Mutating a minibinder against RWD domain-containing protein 2B

The target was RWD domain-containing protein 2B from Auxenochlorella protothecoides.

Target sequence: MCCRLFWFHHIKSLTKRKVIVQEAKNLEVYPLRIGGFSKPGFPGVIVAEGSLAALEGYTATLRALRWSAMAVRGEEAGGLTRRLPLPLREVAGEGMGELASLCRGAGVEALFLSALKLPTV

Starting binder sequence: MEFYDNNGERYTSEEVIEYLFRFAEKELKKRKEGEKKREYLKRKARKILERMSDEELFYAFRTVLSQ

The two are predicted to dock like this:
Amino acid sequence: MCCRLFWFHHIKSLTKRKVIVQEAKNLEVYPLRIGGFSKPGFPGVIVAEGSLAALEGYTATLRALRWSAMAVRGEEAGGLTRRLPLPLREVAGEGMGELASLCRGAGVEALFLSALKLPTV
Amino acid sequence: MEFYDNNGERYTSEEVIEYLFRFAEKELKKRKEGEKKREYLKRKARKILERMSDEELFYAFRTVLSQ
Repeated sequence: MCCRLFWFHHIKSLTKRKVIVQEAKNLEVYPLRIGGFSKPGFPGVIVAEGSLAALEGYTATLRALRWSAMAVRGEEAGGLTRRLPLPLREVAGEGMGELASLCRGAGVEALFLSALKLPTV
Repeated sequence: MEFYDNNGERYTSEEVIEYLFRFAEKELKKRKEGEKKREYLKRKARKILERMSDEELFYAFRTVLSQ
């Protein structure tokens, strides 16, 4: 399993927010599954988990959409076990704090902090 | 890399890919989706499976066999 963090200037379009979640649901057939979290707003952040092959397909789908800015800011080659929930879901708010708490609970806090250039103390 | 089922039978990587594809096909049949969407997802599943490493295939195979 690999974990990939996507950074966006913003994620506001309802259509794009639906694609983010629906594409992960379309891939919710094992071994295609994409798990993780999506935080809309400014900035937009997606933390996605899956096989490298599945993540490359998911990344390609996201890049095909029009964004003000989009970057893969972090990637963590993973072990054999999933750490993020299935399927990828949108978090309830636009605050970074909830996403940070979810990443900490899942064991991907280091990726989250480093990719977003946040203090690691 | 050598793959084995629960009965100890040996599989090649190509046979594991086919097994996982048939499993995915069976799971997609349980969903009430249109035929165009089902065929799209089947094609995408095969493309992803064919790009998986032997390590990823091994883990996926063991996971499916434990179902």

All structures and binding effects below were computed rather than measured, and the predictions may be mistaken.

Mutant 1 combined E27->N in the binder's first helix with R51->L in its second, and the calculation rated it about level with the starting design. Two charged side chains became neutral, one polar and one hydrophobic. Neither design could be placed on the target with confidence, so there were no dependable contacts to compare. The starting design remained the running best.

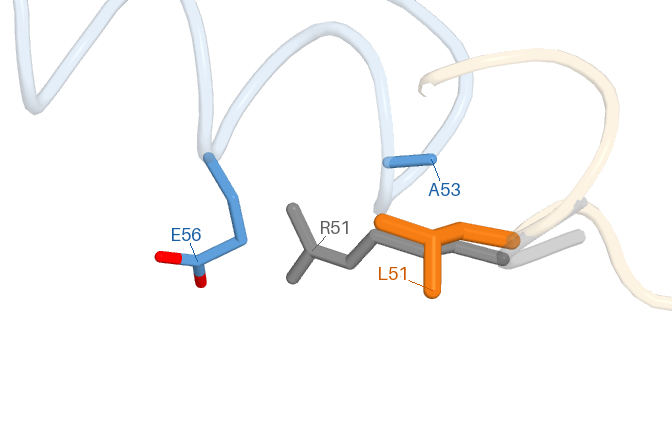
Binder mutation R51->L near target A53 and E56, with the old side chain in gray, the new one in orange and target residues in blue. Dashes in these pictures mark polar contacts in a single prediction; the discussion ignores those that don't recur across predictions.

Mutant 2, R51->V alone, was expected to be a weaker binder than the running best. A long, positively charged side chain in the second helix gave way to a short, branched, hydrophobic one. The binding geometry was uncertain before and after, so contacts did not explain the decline.

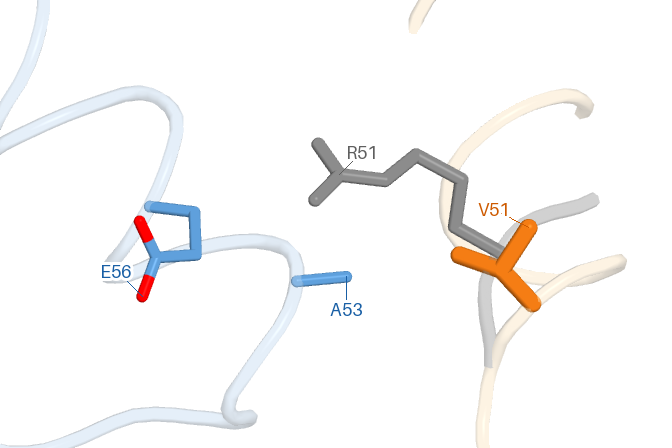
Binder mutation R51->V with target A53 and E56.

Mutant 3 carried M52->R, in the loop between the binder's second and third helices, and was disfavored by the calculation. It had no reliable placement either. A charge may have been unwelcome where the hydrophobic methionine had been, although that was an inference from chemistry alone.

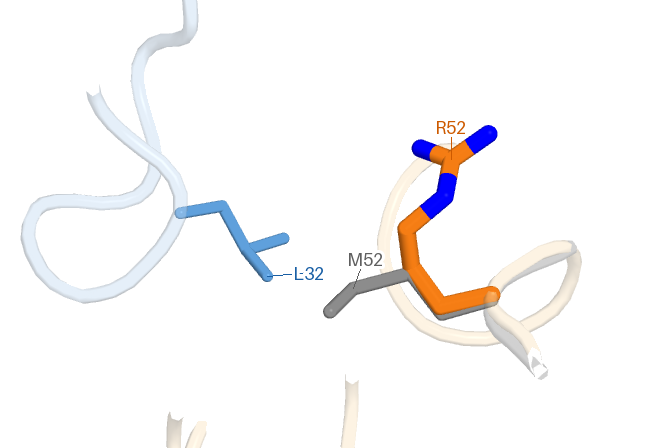
Binder mutation M52->R beside target L32, with the old binder laid onto the new pose.

With I48->M in the second helix, mutant 4 was expected to bind more weakly. Methionine kept the position hydrophobic but exchanged a compact, branched side chain for a longer and more flexible one. Shape may therefore have mattered here, though neither complex was defined well enough to show how.

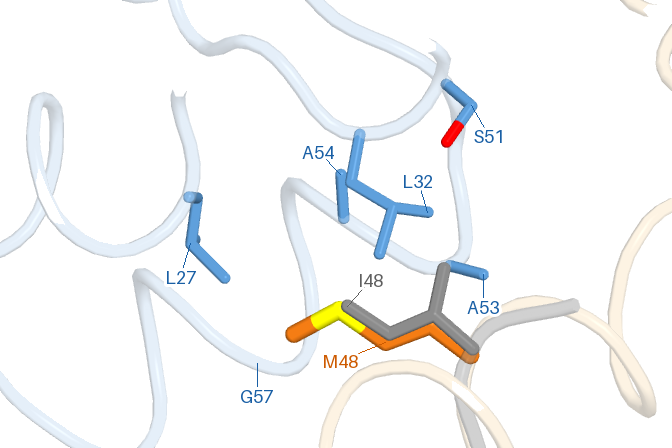
Binder mutation I48->M among target L27, L32, S51, A53, A54 and G57.

Mutant 5 introduced Y40->R, also in the second helix, and predicted binding was essentially unchanged. The tyrosine's partners could not be assigned in the starting design, and the arginine made no consistent contact with the target. The mutation was not kept.

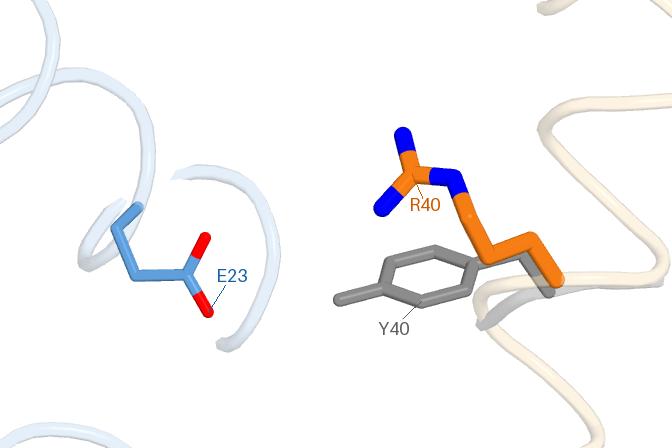
Binder mutation Y40->R near target E23.

Mutant 6 brought together R31->N in the loop after the first helix, L49->Y in the second helix, and Y59->I and A60->M in the third. The calculation disfavored it. The set removed a charge and reshaped several largely hydrophobic side chains, but without a trustworthy complex the loss could not be traced to any of them.

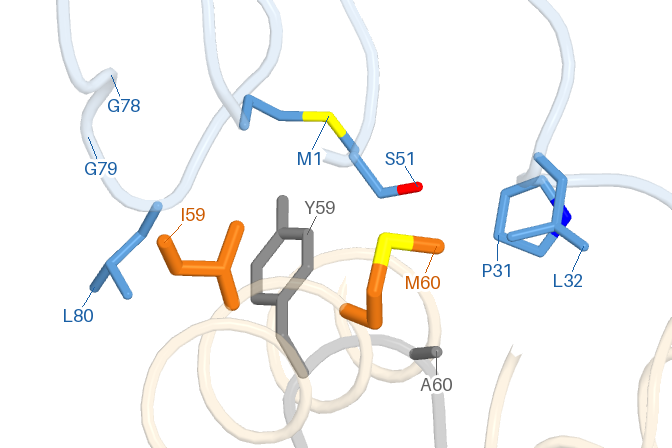
Binder mutations Y59->I and A60->M with target M1, P31, L32, S51, G78, G79 and L80.

Mutant 7, K37->Q in the second helix, was neither favored nor disfavored. Glutamine removed the positive charge while keeping a polar side chain able to form hydrogen bonds. That alone did not settle the binder onto the target, and the running best stayed as it was.

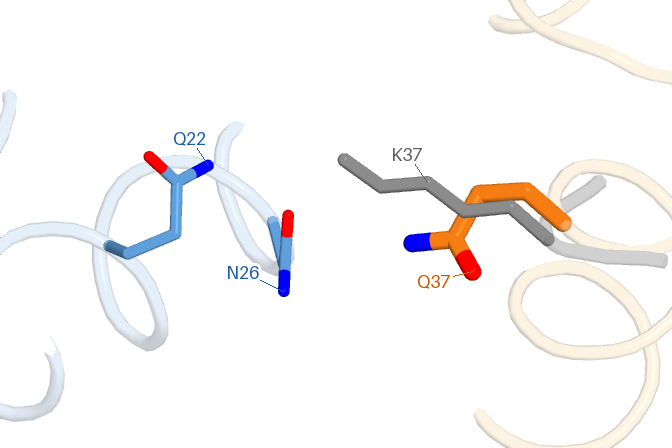
Binder mutation K37->Q near target Q22 and N26.

In mutant 8, Y59->H in the third helix left the expected binding about the same. One aromatic ring was replaced by a smaller, more polar one. The binder's placement was still unresolved, so the result said little about what this position preferred, and the tyrosine was retained.

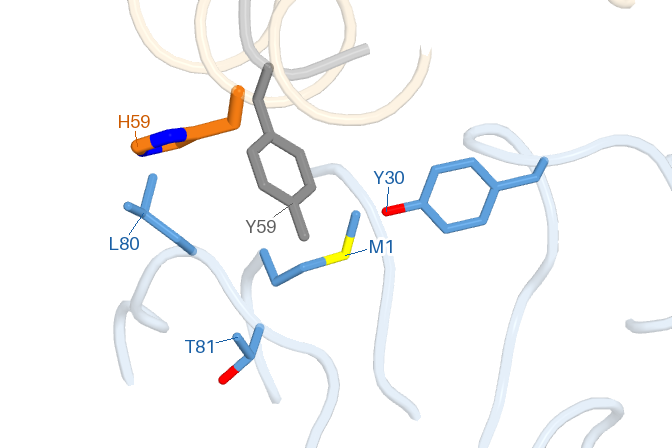
Binder mutation Y59->H with target M1, Y30, L80 and T81.

Mutant 9 contained A24->I in the first helix, R31->I in the following loop, A45->L in the second helix and E56->D in the third. It was expected to be a weaker binder. Adding hydrophobic bulk and shortening an acidic side chain produced no well-defined interface, and the individual effects could not be separated.

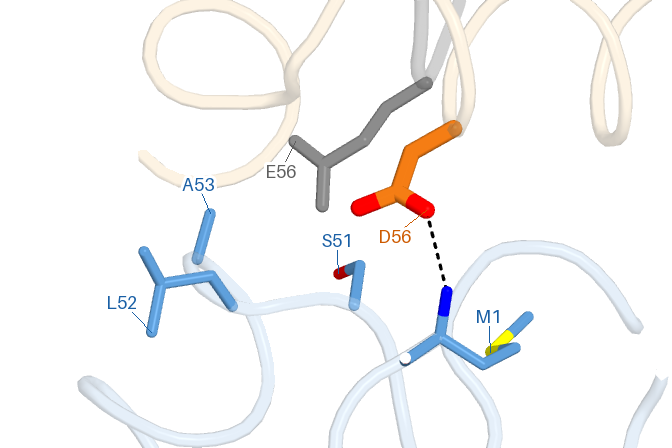
Binder mutation E56->D with target M1, S51, L52 and A53.

Mutant 10, L28->E in the first helix, was disfavored relative to the running best, which was still the starting design. No dependable contacts were available for either residue. Glutamate is costly to bury, so it may have fitted poorly where leucine had supplied hydrophobic packing.

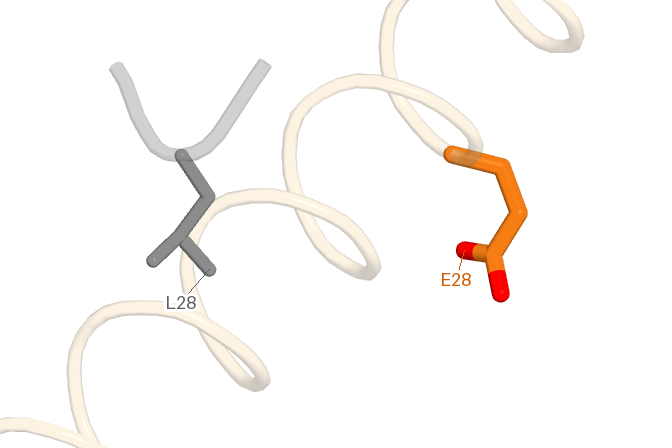
Binder mutation L28->E, with the old binder laid onto the new pose and no target residue close enough to be drawn.

Mutant 11 paired F23->Y with A24->V, neighbors in the first helix, and was expected to be a far stronger binder. Where the starting design had no settled position, this one docked in a defined way, with binder Y23 resting against target Y30 and binder V24 against target V29. Both partners lay in a target loop offering aromatic and aliphatic surface. Valine plausibly reached surface that alanine was too small to cover, while tyrosine kept a ring for packing and added a polar edge. Neither mutation was tested alone, so the credit belonged to the pair. Both were carried forward in the new running best.

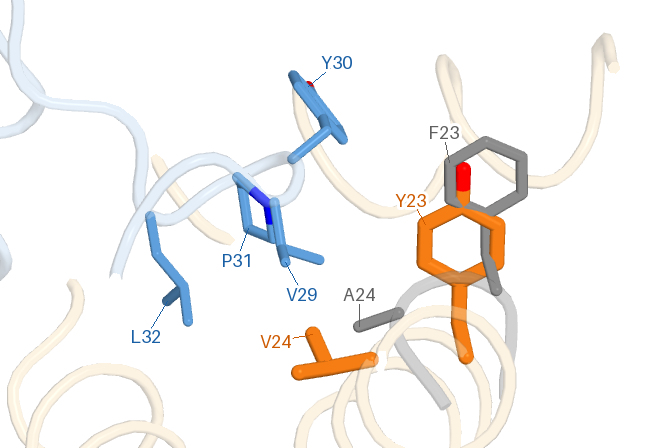
Binder mutations A24->V and F23->Y with target V29, Y30, P31 and L32.

Mutant 12 added M52->F in the loop before the third helix and was favored by the calculation. Methionine had lain against target P31 and A53, and phenylalanine kept the same partners. The gain therefore probably came from a better fit, since a flat, rigid aromatic ring packs well against a proline ring and an alanine methyl group. This mutant became the running best.

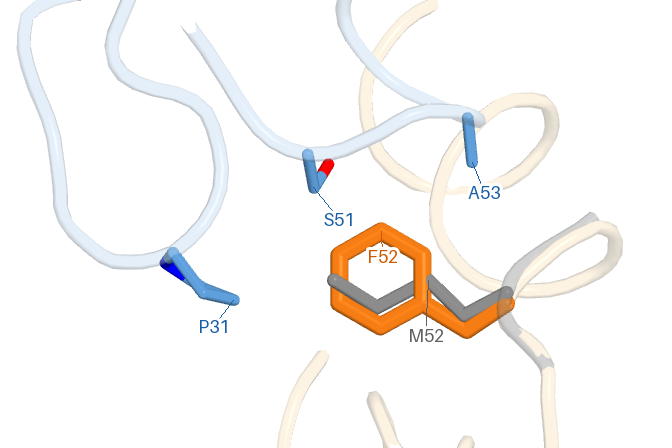
Binder mutation M52->F beside target P31, S51 and A53.

Mutant 13, L28->F in the first helix, was strongly disfavored. Leucine had only grazed target V29, yet with phenylalanine the binder could no longer be placed reliably at all. So light a contact did not account for so large a loss. The bulkier ring may have disturbed the binder's own packing or its approach to the target loop. Together with the earlier glutamate result, this suggested that the position suited a hydrophobic side chain of leucine's size and shape.

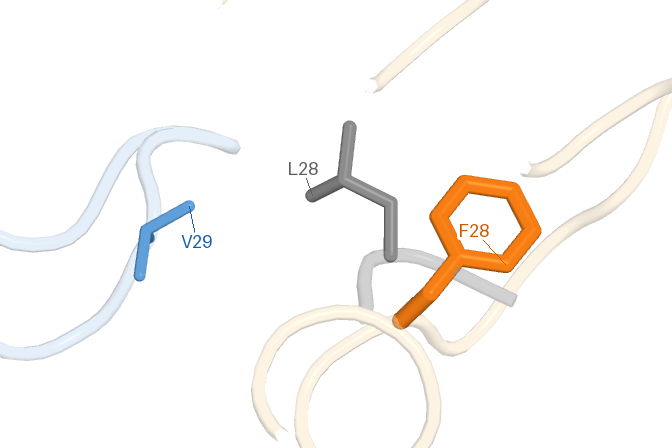
Binder mutation L28->F near target V29.

Mutant 14 combined R10->K in the second strand with K37->Q, L41->N and R51->N in the second helix, and was expected to be a stronger binder. Position 10 had no persistent target contact with either residue. Binder Q37 hydrogen-bonded to target N26 as the lysine had, and binder N41 lay against that same asparagine as the leucine had. Binder R51 had brushed target A53 and E56, whereas N51 brushed only A53.

The new contacts appeared elsewhere. Binder L28 now packed against target V29, binder R31 hydrogen-bonded to the backbone of target K25, and binder F52 also reached target L32. Neutral amides around the polar target N26 may have let the binder seat more closely, but no mutation was isolated on this background. All four were carried into the running best.

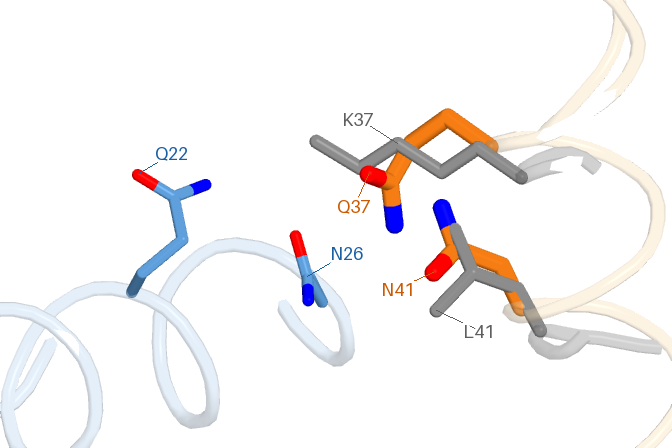
Binder mutations K37->Q and L41->N with target Q22 and N26.

Mutant 15, with Y40->F in the second helix and F52->W in the loop after it, was expected to be a much weaker binder. Removing the hydroxyl of binder Y40 eliminated its hydrogen bond to target E23, and the phenylalanine found no lasting contact. Binder W52 still covered target P31 and L32, but it left target A53 for packing and a hydrogen bond with target S51. Farther away, binder R31 lost its bond to the target K25 backbone, and binder Q37 and N41 lost their contacts with target N26. The larger indole may have shifted the binder, or the missing hydroxyl may have released that edge of the interface. Neither mutation was kept.

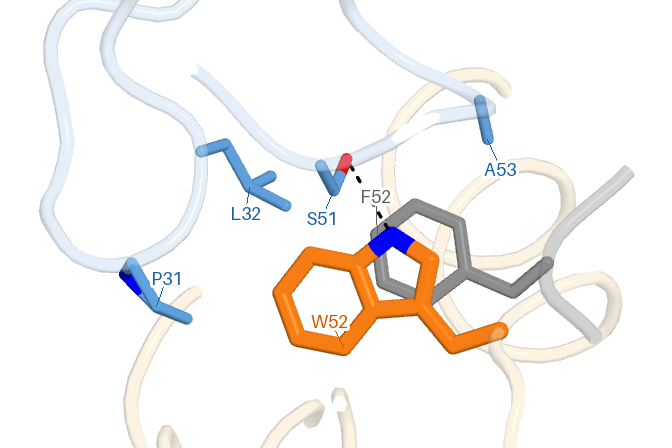
Binder mutation F52->W with target P31, L32, S51 and A53.

Mutant 16 joined the reversion N41->L in the second helix to T63->S in the third, and the calculation disfavored it heavily. Binder L41 touched target L27 as well as N26, and binder F52 gained contact with target S51. However, binder T63 had both packed against target Y30 and hydrogen-bonded to it, and serine kept only the packing. Also lost were the packing of binder L28 on target V29 and the hydrogen bonds from binder R31 and Y40 to target K25 and E23, respectively.

The L28 and R31 contacts had arrived with N41 and now disappeared with it, hinting that the asparagine helped seat the binder. The more flexible serine could also have contributed to the loss, and the two effects were not separated. The running best kept N41 and T63.

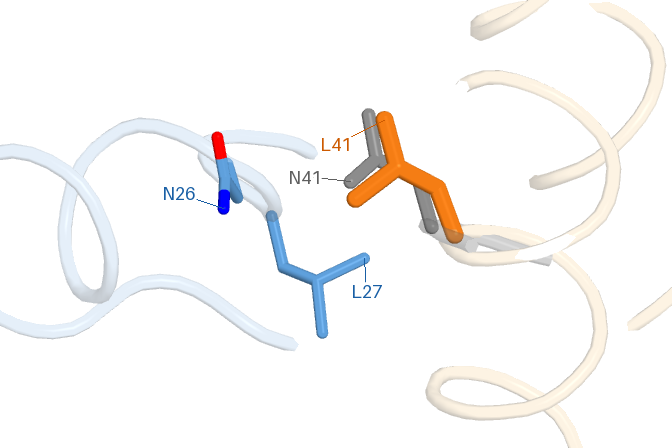
Binder mutation N41->L beside target N26 and L27.

Mutant 17 carried Y40->R and the reversion N51->R, both in the second helix, and was expected to bind about as well as the running best. Binder R40 gave up the tyrosine's hydrogen bond to target E23 and, despite its opposite charge, formed no steady salt bridge in its place. Position 51 only skimmed target A53 with either residue. Binder Q37 lost its bond to target N26, while binder N41 gained packing against target L27. The lost hydrogen bonds thus seemed dispensable or compensated here, which cast more suspicion on the tryptophan in mutant 15 without proving it responsible. The running best was unchanged.

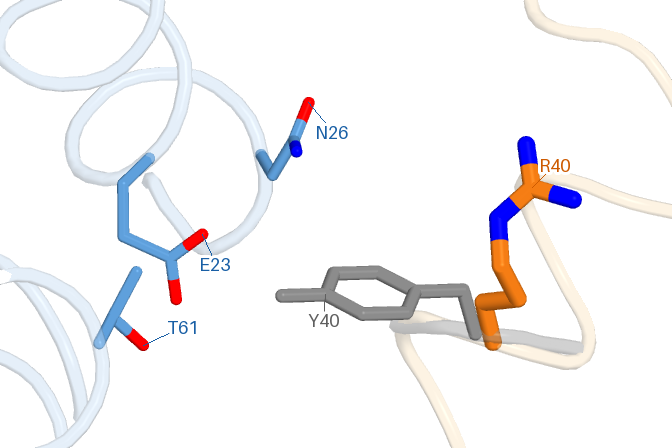
Binder mutation Y40->R with target E23, N26 and T61.

The best design overall was mutant 14, which differed from the start by R10->K, F23->Y, A24->V, K37->Q, L41->N, R51->N and M52->F. It was expected to be a far stronger binder than the starting design, and its interface was predicted with confidence.

Final binder sequence: MEFYDNNGEKYTSEEVIEYLFRYVEKELKKRKEGEKQREYNKRKARKILENFSDEELFYAFRTVLSQ

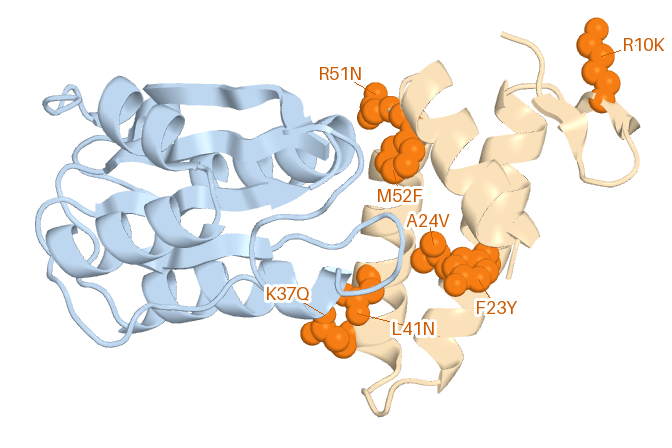
The whole final complex, with the target in pale blue, the binder in pale orange and the side chains that differ from the start as orange spheres.

Against this target, the predictions favored closely fitted hydrophobic and aromatic packing around the target loop from V29 to L32. Binder V24, E27 and L28 covered target V29, while binder Y23, A60, T63 and V64 surrounded target Y30, with T63 adding a hydrogen bond. Binder I48, L49 and F52 shared the patch formed by target P31, L32, A53 and A54. The clearest preferences were tyrosine at binder position 23 together with valine at 24, leucine at 28 and phenylalanine at 52. Isoleucine was preferred to methionine at 48, though only the starting background was tested.

Around that core, the favored design used mostly polar side chains. Binder Q37 and N41 presented amides to target N26, binder R31 bonded to the backbone of target K25, and binder Y40 bonded to target E23. Binder K44, which was never varied, formed a salt bridge with target E23 and hydrogen bonds to target T61 and the G57 backbone. Binder E56 bonded to the backbone of target L52 and A53, and binder Y59 rested on target L80.

The predictions argued against glutamate or phenylalanine at binder position 28, valine at 51 and arginine at 52, as well as the pairs F40 with W52 and L41 with S63. Added bulk or hydrophobicity was not favored in itself, and mutants that gained a local contact while losing contacts across the rest of the interface were expected to bind much more weakly.